Biochemist: The target is an archaeal glycosyl transferase, possibly just one domain of it: MKTLIIIPAYNEELTIGSVVALAKKYGDVLVVDDGSKDRTSEIAQKAGAIVIRHEVNKGKGAALKTGFGYALANGYDVIVTIDADGQHNPDEIPLLLKPILEGEADLVIGSRYLNIPLIIAEGA

The starting binder is a nanobody: QVQLVESGGGLVQAGGSLRLSCAASGFTNEIVMMYWYRQAPGKEREWVAAIQVVNGRTRYADSVKGRFTISRDNAKNTVYLQMNSLKPEDTAVYYCNVRSVDPNYEIDEYWGQGTQVTVSA

Co-folded model of the target and the binder:
């Protein structure tokens, strides 16, 4: 099962490094840098994330849709989204995945953003 | 110009089979997902089946599992829906839906015009 953890980010240089480092335990990490003016992209890349950068800020929804496009193009089975601001613990990712891995949940359709029949877990 | 053309619909007796096709043309961006949806009279459009282009992974709505098969022809950008053991409840307009990504991974969505499937008792 190929998991992508998508982190939409805008001006999060202070937290992005630790969020990426913790998230890498649970899958490949993609940071979508939504036009940051600080060192967000540099720090994310050095922490081991794949980085896609928007030229301008387009909003969190647009950053997530970019991440979904990357996941679909690169054959990921599961998408987990978490925020870059450090308010949610990436070590909670296994709890989001548990119902899927135990066969109790088969598909999370991202109807809020794409109405795509993919497994999508959003971090709280 | 992007075009999606569905074909293969028609009238069939219960227990019969039909094969739907959707030919995708005019795409310059990478196609990443291909879907079938359906809309019965008086009902909301519902998802039926999906195929992820890169890995060939398929998914089905519970109501069609074991009876319908989505597949694609890699060479032609054509997606198929093989519908077996058809029931009157399968009567609907069937729509092709395709998603593509540009080089910046921005997703675009396209819908076909639909093809009617009618299953008589």
């Amino acid at each position: 099962m190929k998991t992508l953890i998508i982190i939409p980010a805008y001006n999060e240089e202070l937290t992005i490094g630790s969020v990426v480092a913790l998230a890498k335990k649970y899958g490949d990490v993609l940071v979508v840098d939504d036009g940051s003016k600080d060192r967000t992209s540099e720090i994310a890349q050095k922490a081991g994330a794949i980085v896609i950068r928007h030229e301008v800020n387009k909003g969190k929804g647009a950053a997530l849709k970019t991440g979904f496009g990357y996941a679909l193009a690169n054959g990921y089975d599961v998408i987990v989204t978490i925020d870059a601001d450090g308010q949610h613990n990436p070590d909670e990712i296994p709890l989001l995945l548990k119902p899927i891995l135990e066969g109790e949940a088969d598909l999370v359709i991202g109807s809020r953003y794409l109405n795509i029949p993919l497994i999508i877990a959003e971090g709280a | 110009q992007v075009q999606l053309v569905e074909s293969g619909g028609g009238l069939v007796q219960a227990g019969g089979s039909l094969r739907l096709s959707c030919a995708a043309s005019g795409f310059t961006n990478e196609i990443v997902m291909m879907y079938w949806y359906r809309q019965a009279p008086g009902k909301e459009r519902e998802w039926v089946a999906a195929i992820q282009v890169v890995n060939g992974r398929t998914r089905y709505a519970d109501s069609v599992k074991g009876r319908f098969t989505i597949s694609r022809d890699n060479a032609k950008n054509t997606v198929y829906l093989q519908m077996n053991s058809l029931k009157p409840e399968d009567t609907a307009v069937y729509y092709c839906n395709v998603r593509s990504v540009d080089p910046n991974y921005e997703i675009d969505e396209y819908w076909g015009q639909g093809t009617q499937v009618t299953v008589s008792a």

How does it sit?

Structural biologist: Numbering runs sequentially along each chain, with no antibody scheme. The binder's V32, M33, Q52, V101, Y105 and I107 gather on the target helix that includes G69, L72 and A73. Its Y35, W47 and R99 meet the target loop from L114 to P117, and its R57, K65 and E106 form salt bridges with target D77, D106 and K58, respectively. Every structure and binding effect here is computed, not measured.

Biochemist: Binder E30, in CDR1, just grazes target A73. What does E30→R do?

Structural biologist: It gives a better predicted binder, which becomes the current lead. Arginine also only grazes A73, so the contacts don't explain the gain. The change from negative to positive charge may suit the surroundings.

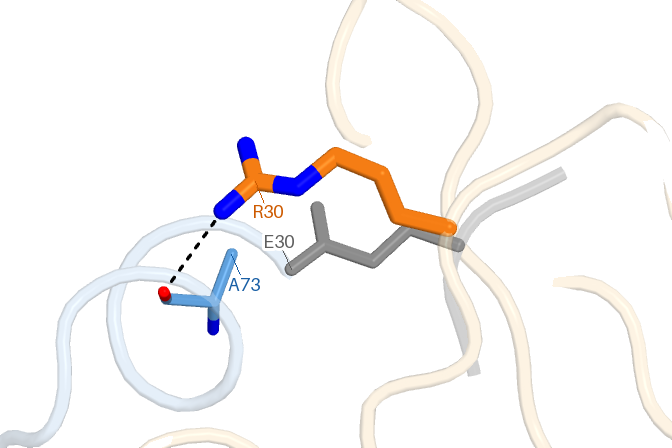
E30→R beside target A73, with the old side chain in gray, the new one in orange and target residues in blue. Throughout, dashed lines are the polar contacts of just the one model drawn; only those that persist from model to model count as bonds in the text.

Biochemist: In that lead, R99 of CDR3 brushes target L114, N115 and I116. What about R99→Y?

Structural biologist: Predicted binding is about the same, so the edit is not kept. Tyrosine hydrogen-bonds to the N115 backbone and rests against I116, while binder A50 and R59 lose their packing on target P117. The gains and losses may cancel.

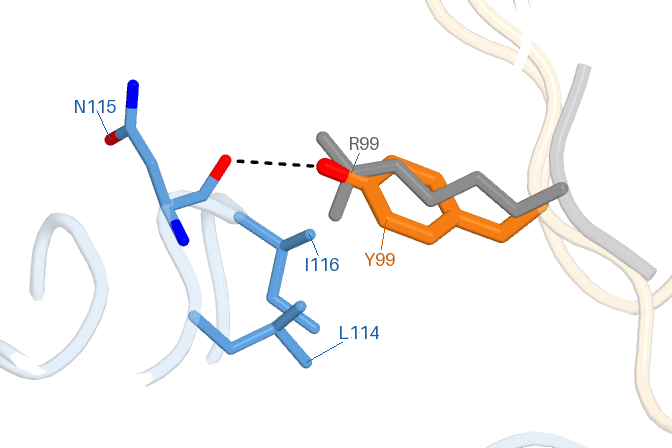
R99→Y with target L114, N115 and I116.

Biochemist: Next door, binder S100 has no steady contact with the target. And S100→T?

Structural biologist: The variant is level with the current lead, which stays. Threonine makes no lasting contact either, so its extra methyl probably has nothing to act on.

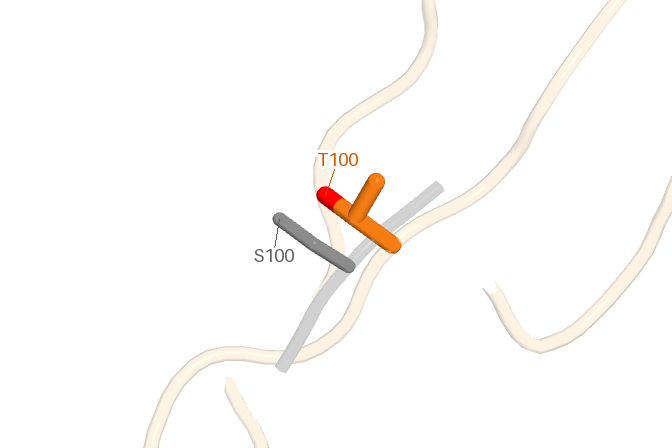
S100→T, with no target residue close enough to draw.

Biochemist: V54 in CDR2 lightly touches the target from L72 to G75. How does V54→A fare?

Structural biologist: It is neither a better nor a poorer predicted binder, and valine stays. Alanine keeps the same light contacts, and binder N55 now packs against target G75. Valine's extra bulk seems to contribute little.

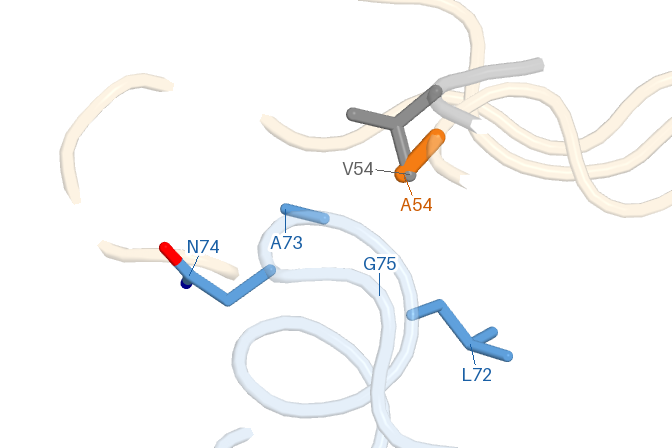
V54→A with target L72, A73, N74 and G75.

Biochemist: Y105 in CDR3 lies against target I52, G69, Y70 and A73. What happens with Y105→T?

Structural biologist: That is a far poorer predicted binder, and it is dropped. No reliable pose emerges. Glycine and alanine leave a shallow patch on the helix that a broad ring can cover, and threonine is probably too short to do so.

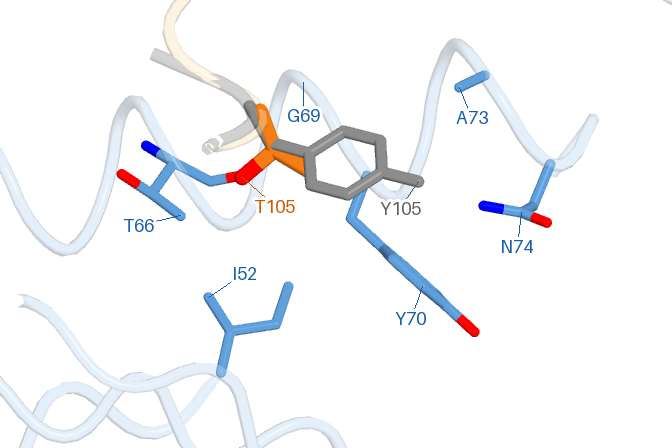
Y105→T with target I52, T66, G69, Y70, A73 and N74.

Biochemist: Binder E106 forms a salt bridge with target K58. What if the charge is reversed, with E106→R?

Structural biologist: The variant is a much poorer predicted binder, so glutamate stays. Its placement is too uncertain to read contacts from, but putting a positive charge beside lysine would be expected to turn attraction into repulsion.

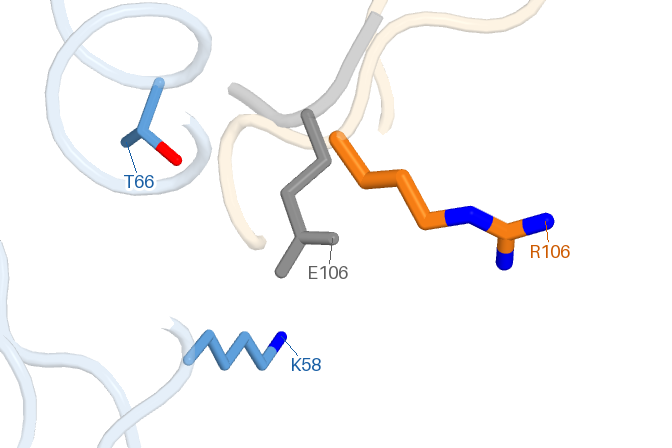
E106→R laid onto the earlier design's pose, with target K58 and T66.

Biochemist: Back to binder R99 and its light contact with target L114, N115 and I116. What about R99→E?

Structural biologist: This is a far better predicted binder and becomes the current lead, carrying R30 with it. Glutamate itself makes no steady target contact. Instead, binder W47 now packs against target N115, and binder R57 both rests on target P117 and hydrogen-bonds to its backbone. Binder A50 loses P117, and binder R59 loses a salt bridge to target D106.

The benefit looks indirect, perhaps from the loop settling differently against the nanobody. Since tyrosine changed little, simply removing arginine seems insufficient, and the negative charge or smaller size may matter.

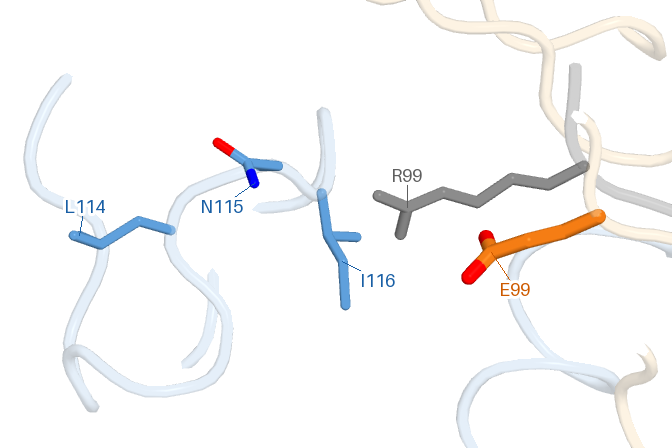
R99→E with target L114, N115 and I116.

Biochemist: Binder V54 now skims target L72, A73 and G75. What does V54→N bring?

Structural biologist: A far poorer predicted binder, which is set aside. Asparagine hydrogen-bonds to the A73 backbone, binder M33 gains target I116, and the R59 bridge to target D106 returns. But binder Q52 and N104 lose their bonds to the backbones of target L72 and R53, and binder E106 leaves target H54. Alanine was tolerated in the earlier lead, so the polar amide may be pulling the interface out of register.

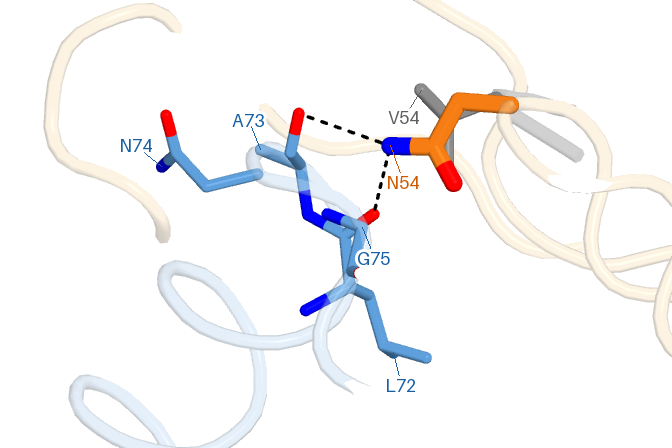
V54→N with target L72, A73, N74 and G75.

Biochemist: In the current lead, binder E106 rests against target H54 as well as pairing with K58. And E106→P?

Structural biologist: Glutamate stays, because the variant is a much poorer predicted binder. Proline merely grazes target T66, and binder R59 and N104 lose their bonds to the backbones of target L114 and R53. Like arginine, proline cannot pair with K58, and its rigid ring may also distort CDR3.

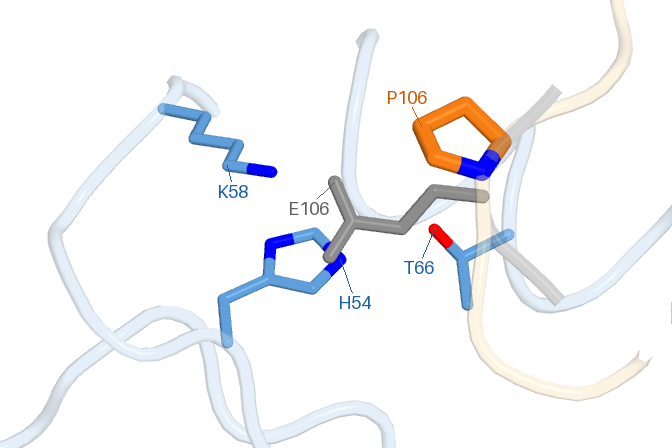
E106→P with target H54, K58 and T66.

Biochemist: M33 in CDR1 packs against target L72 and P117. How does M33→V compare?

Structural biologist: Predicted binding is essentially unchanged, and methionine is retained. Valine keeps L72 but not P117. Binder R57 also loses its hold on P117, while binder R59 regains the bridge to target D106. A shorter hydrophobic side chain appears adequate, perhaps helped by that exchange.

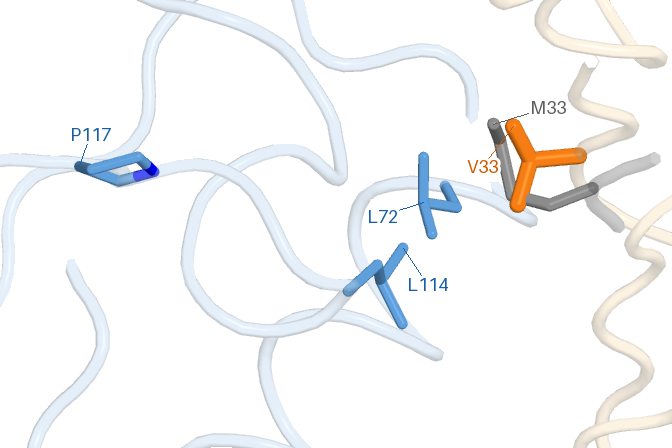
M33→V with target L72, L114 and P117.

Biochemist: V101 in CDR3 sits against target G69. What about V101→L?

Structural biologist: It makes a far poorer predicted binder and is not kept. The model finds no convincing pose. Glycine lets a partner come very close to the helix, and leucine may be too long for that space.

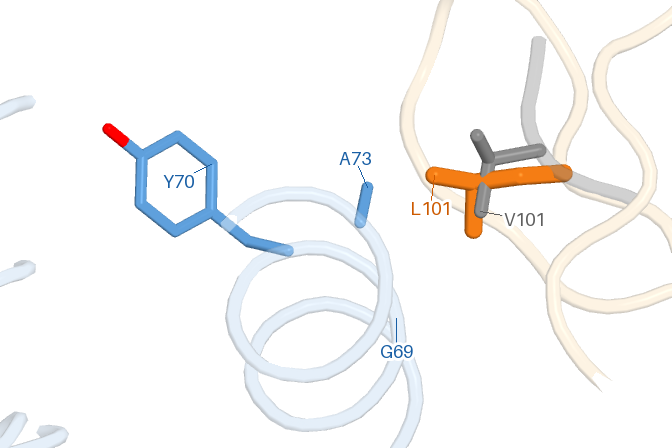
V101→L with target G69, Y70 and A73.

Biochemist: Take binder Y105 again, on target I52, G69, Y70 and A73. What does Y105→F do?

Structural biologist: The result is a poorer predicted binder, so tyrosine stays. Phenylalanine covers the same residues, although binder Y35 loses its packing against target N115. The ring seems to do much of the work. The hydroxyl appears to add something too, but no modelled hydrogen bond accounts for it.

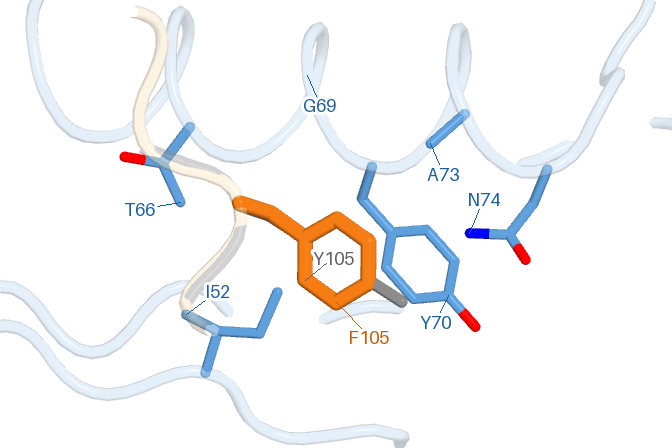
Y105→F with target I52, T66, G69, Y70, A73 and N74.

Biochemist: R59 in CDR2 hydrogen-bonds to the backbone of target L114 and I116 and lies against P117. How does R59→V fare?

Structural biologist: It is a poorer predicted binder than the current lead, which stands. Valine packs against target L107 and P117, and binder I107 loses contact with target K65. Valine's side chain cannot donate hydrogen bonds, and the new packing apparently doesn't replace them.

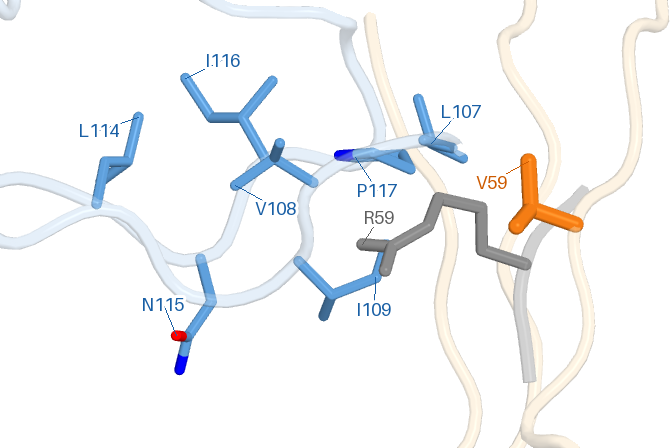
R59→V with target L107, V108, I109, L114, N115, I116 and P117.

Biochemist: And V101→A, at the binder position that rests on target G69?

Structural biologist: That variant is a far poorer predicted binder and is discarded. Alanine has no steady contact with the target. Together with leucine, this suggests a close fit, with one too small to reach and the other the wrong size or shape to enter.

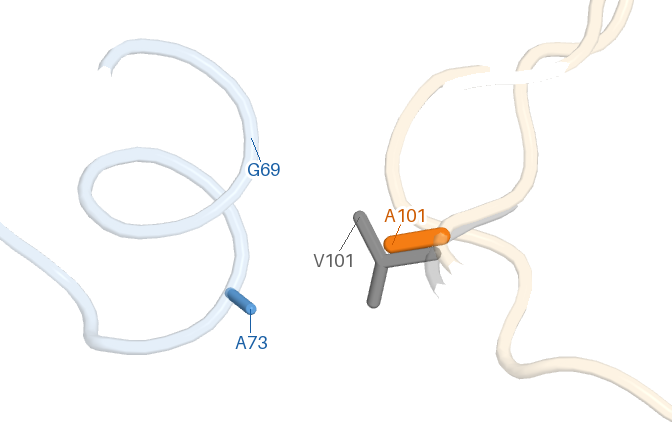
V101→A with target G69 and A73.

Biochemist: What about R59→I, replacing the binder arginine that holds target L114, I116 and P117?

Structural biologist: Arginine remains, as this is a poorer predicted binder. Isoleucine lies against target I109 and P117 but makes no bonds to the loop backbone. Both branched replacements find hydrophobic neighbours and still fall behind, which points to the value of arginine's reach and hydrogen bonding.

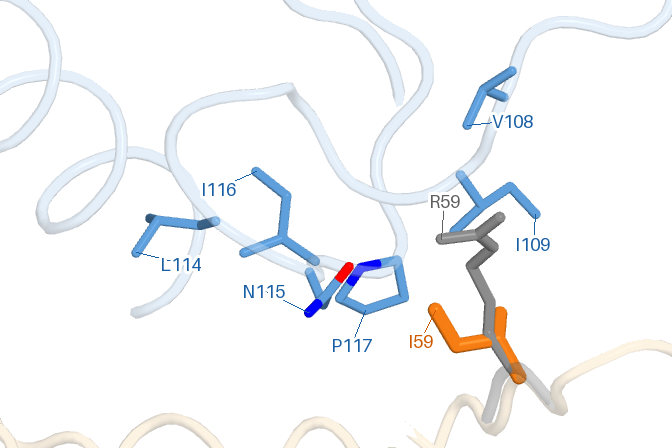
R59→I with target V108, I109, L114, N115, I116 and P117.

Biochemist: How does Y105→H compare, at the binder ring covering target I52, G69, Y70 and A73?

Structural biologist: It is a much poorer predicted binder, and the current lead holds. No trustworthy pose is found. Histidine is aromatic but smaller and more polar than phenylalanine or tyrosine, so this patch probably favors a large, mostly hydrophobic ring.

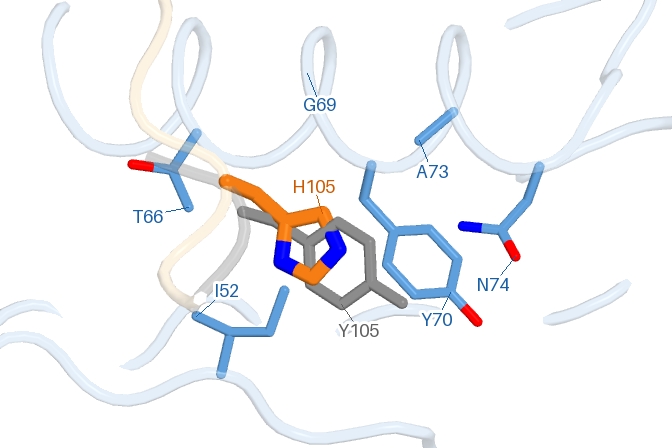
Y105→H with target I52, T66, G69, Y70, A73 and N74.

Biochemist: Q52 in CDR2 packs against target L72 and hydrogen-bonds to its backbone. And Q52→V?

Structural biologist: The two are comparable predicted binders, so glutamine stays. Valine gives up the hydrogen bond but packs against L72 and P117, and binder A50 also reaches P117. Here hydrophobic contact seems able to stand in for the polar one.

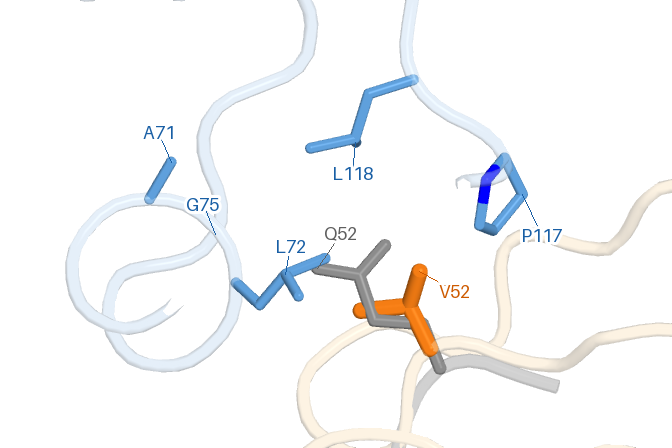
Q52→V with target A71, L72, G75, P117 and L118.

Biochemist: R57 in CDR2 rests on target P117 and hydrogen-bonds to its backbone. What does R57→L do?

Structural biologist: It yields a far poorer predicted binder and is not adopted. With no dependable pose, the reason is uncertain, but leucine lacks arginine's length, charge and hydrogen-bond donors, any of which might help hold the loop.

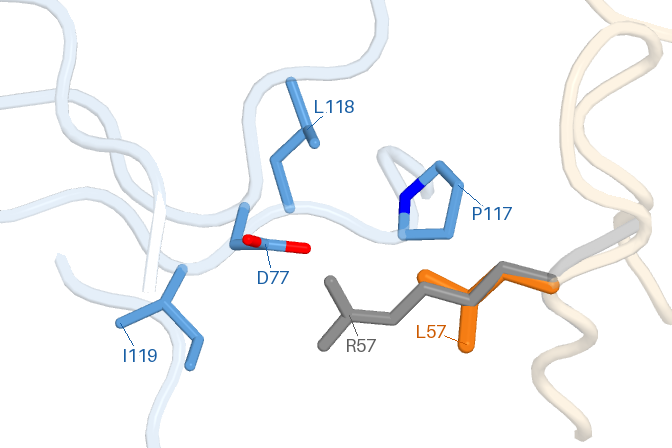
R57→L laid onto the earlier design's pose, with target D77, P117, L118 and I119.

Biochemist: Which design comes out best overall?

Structural biologist: The one carrying E30→R/R99→E: QVQLVESGGGLVQAGGSLRLSCAASGFTNRIVMMYWYRQAPGKEREWVAAIQVVNGRTRYADSVKGRFTISRDNAKNTVYLQMNSLKPEDTAVYYCNVESVDPNYEIDEYWGQGTQVTVSA

It is a far better predicted binder than the start, and its interface is modelled with confidence. In this model, binder R30 hydrogen-bonds to the backbone of target A73, and binder Y37 to target N115.

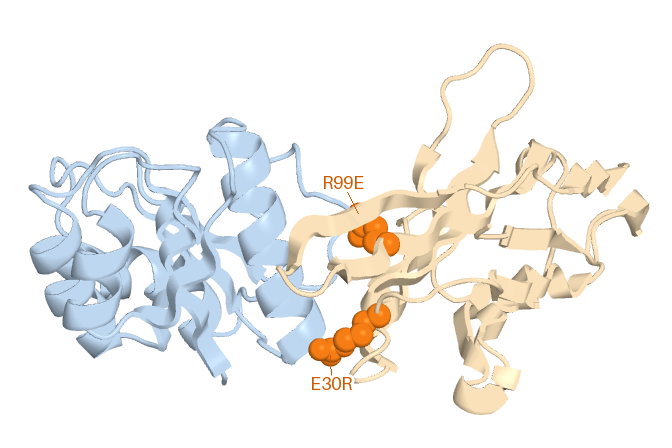
The whole final complex, with the target in pale blue, the binder in pale orange and the side chains that differ from the start as orange spheres.

Biochemist: So what does this target want from a binder?

Structural biologist: The predictions favor a close fit to the target helix around G69 and A73, with valine at binder position 101 and tyrosine at 105. They favor glutamate at 106 to pair with target K58, and arginines at 57 and 59 to hold the backbone of the L114 to P117 loop. Arginine at 30 helps, and glutamate at 99 helps greatly, apparently indirectly. There is latitude for valine at 33 or 52, threonine at 100 and alanine at 54, each tested separately.

The changes they disfavor are resizing 101, shrinking the ring or removing its hydroxyl at 105, giving up the acid at 106, putting asparagine at 54, and trading the arginines at 57 or 59 for aliphatic side chains.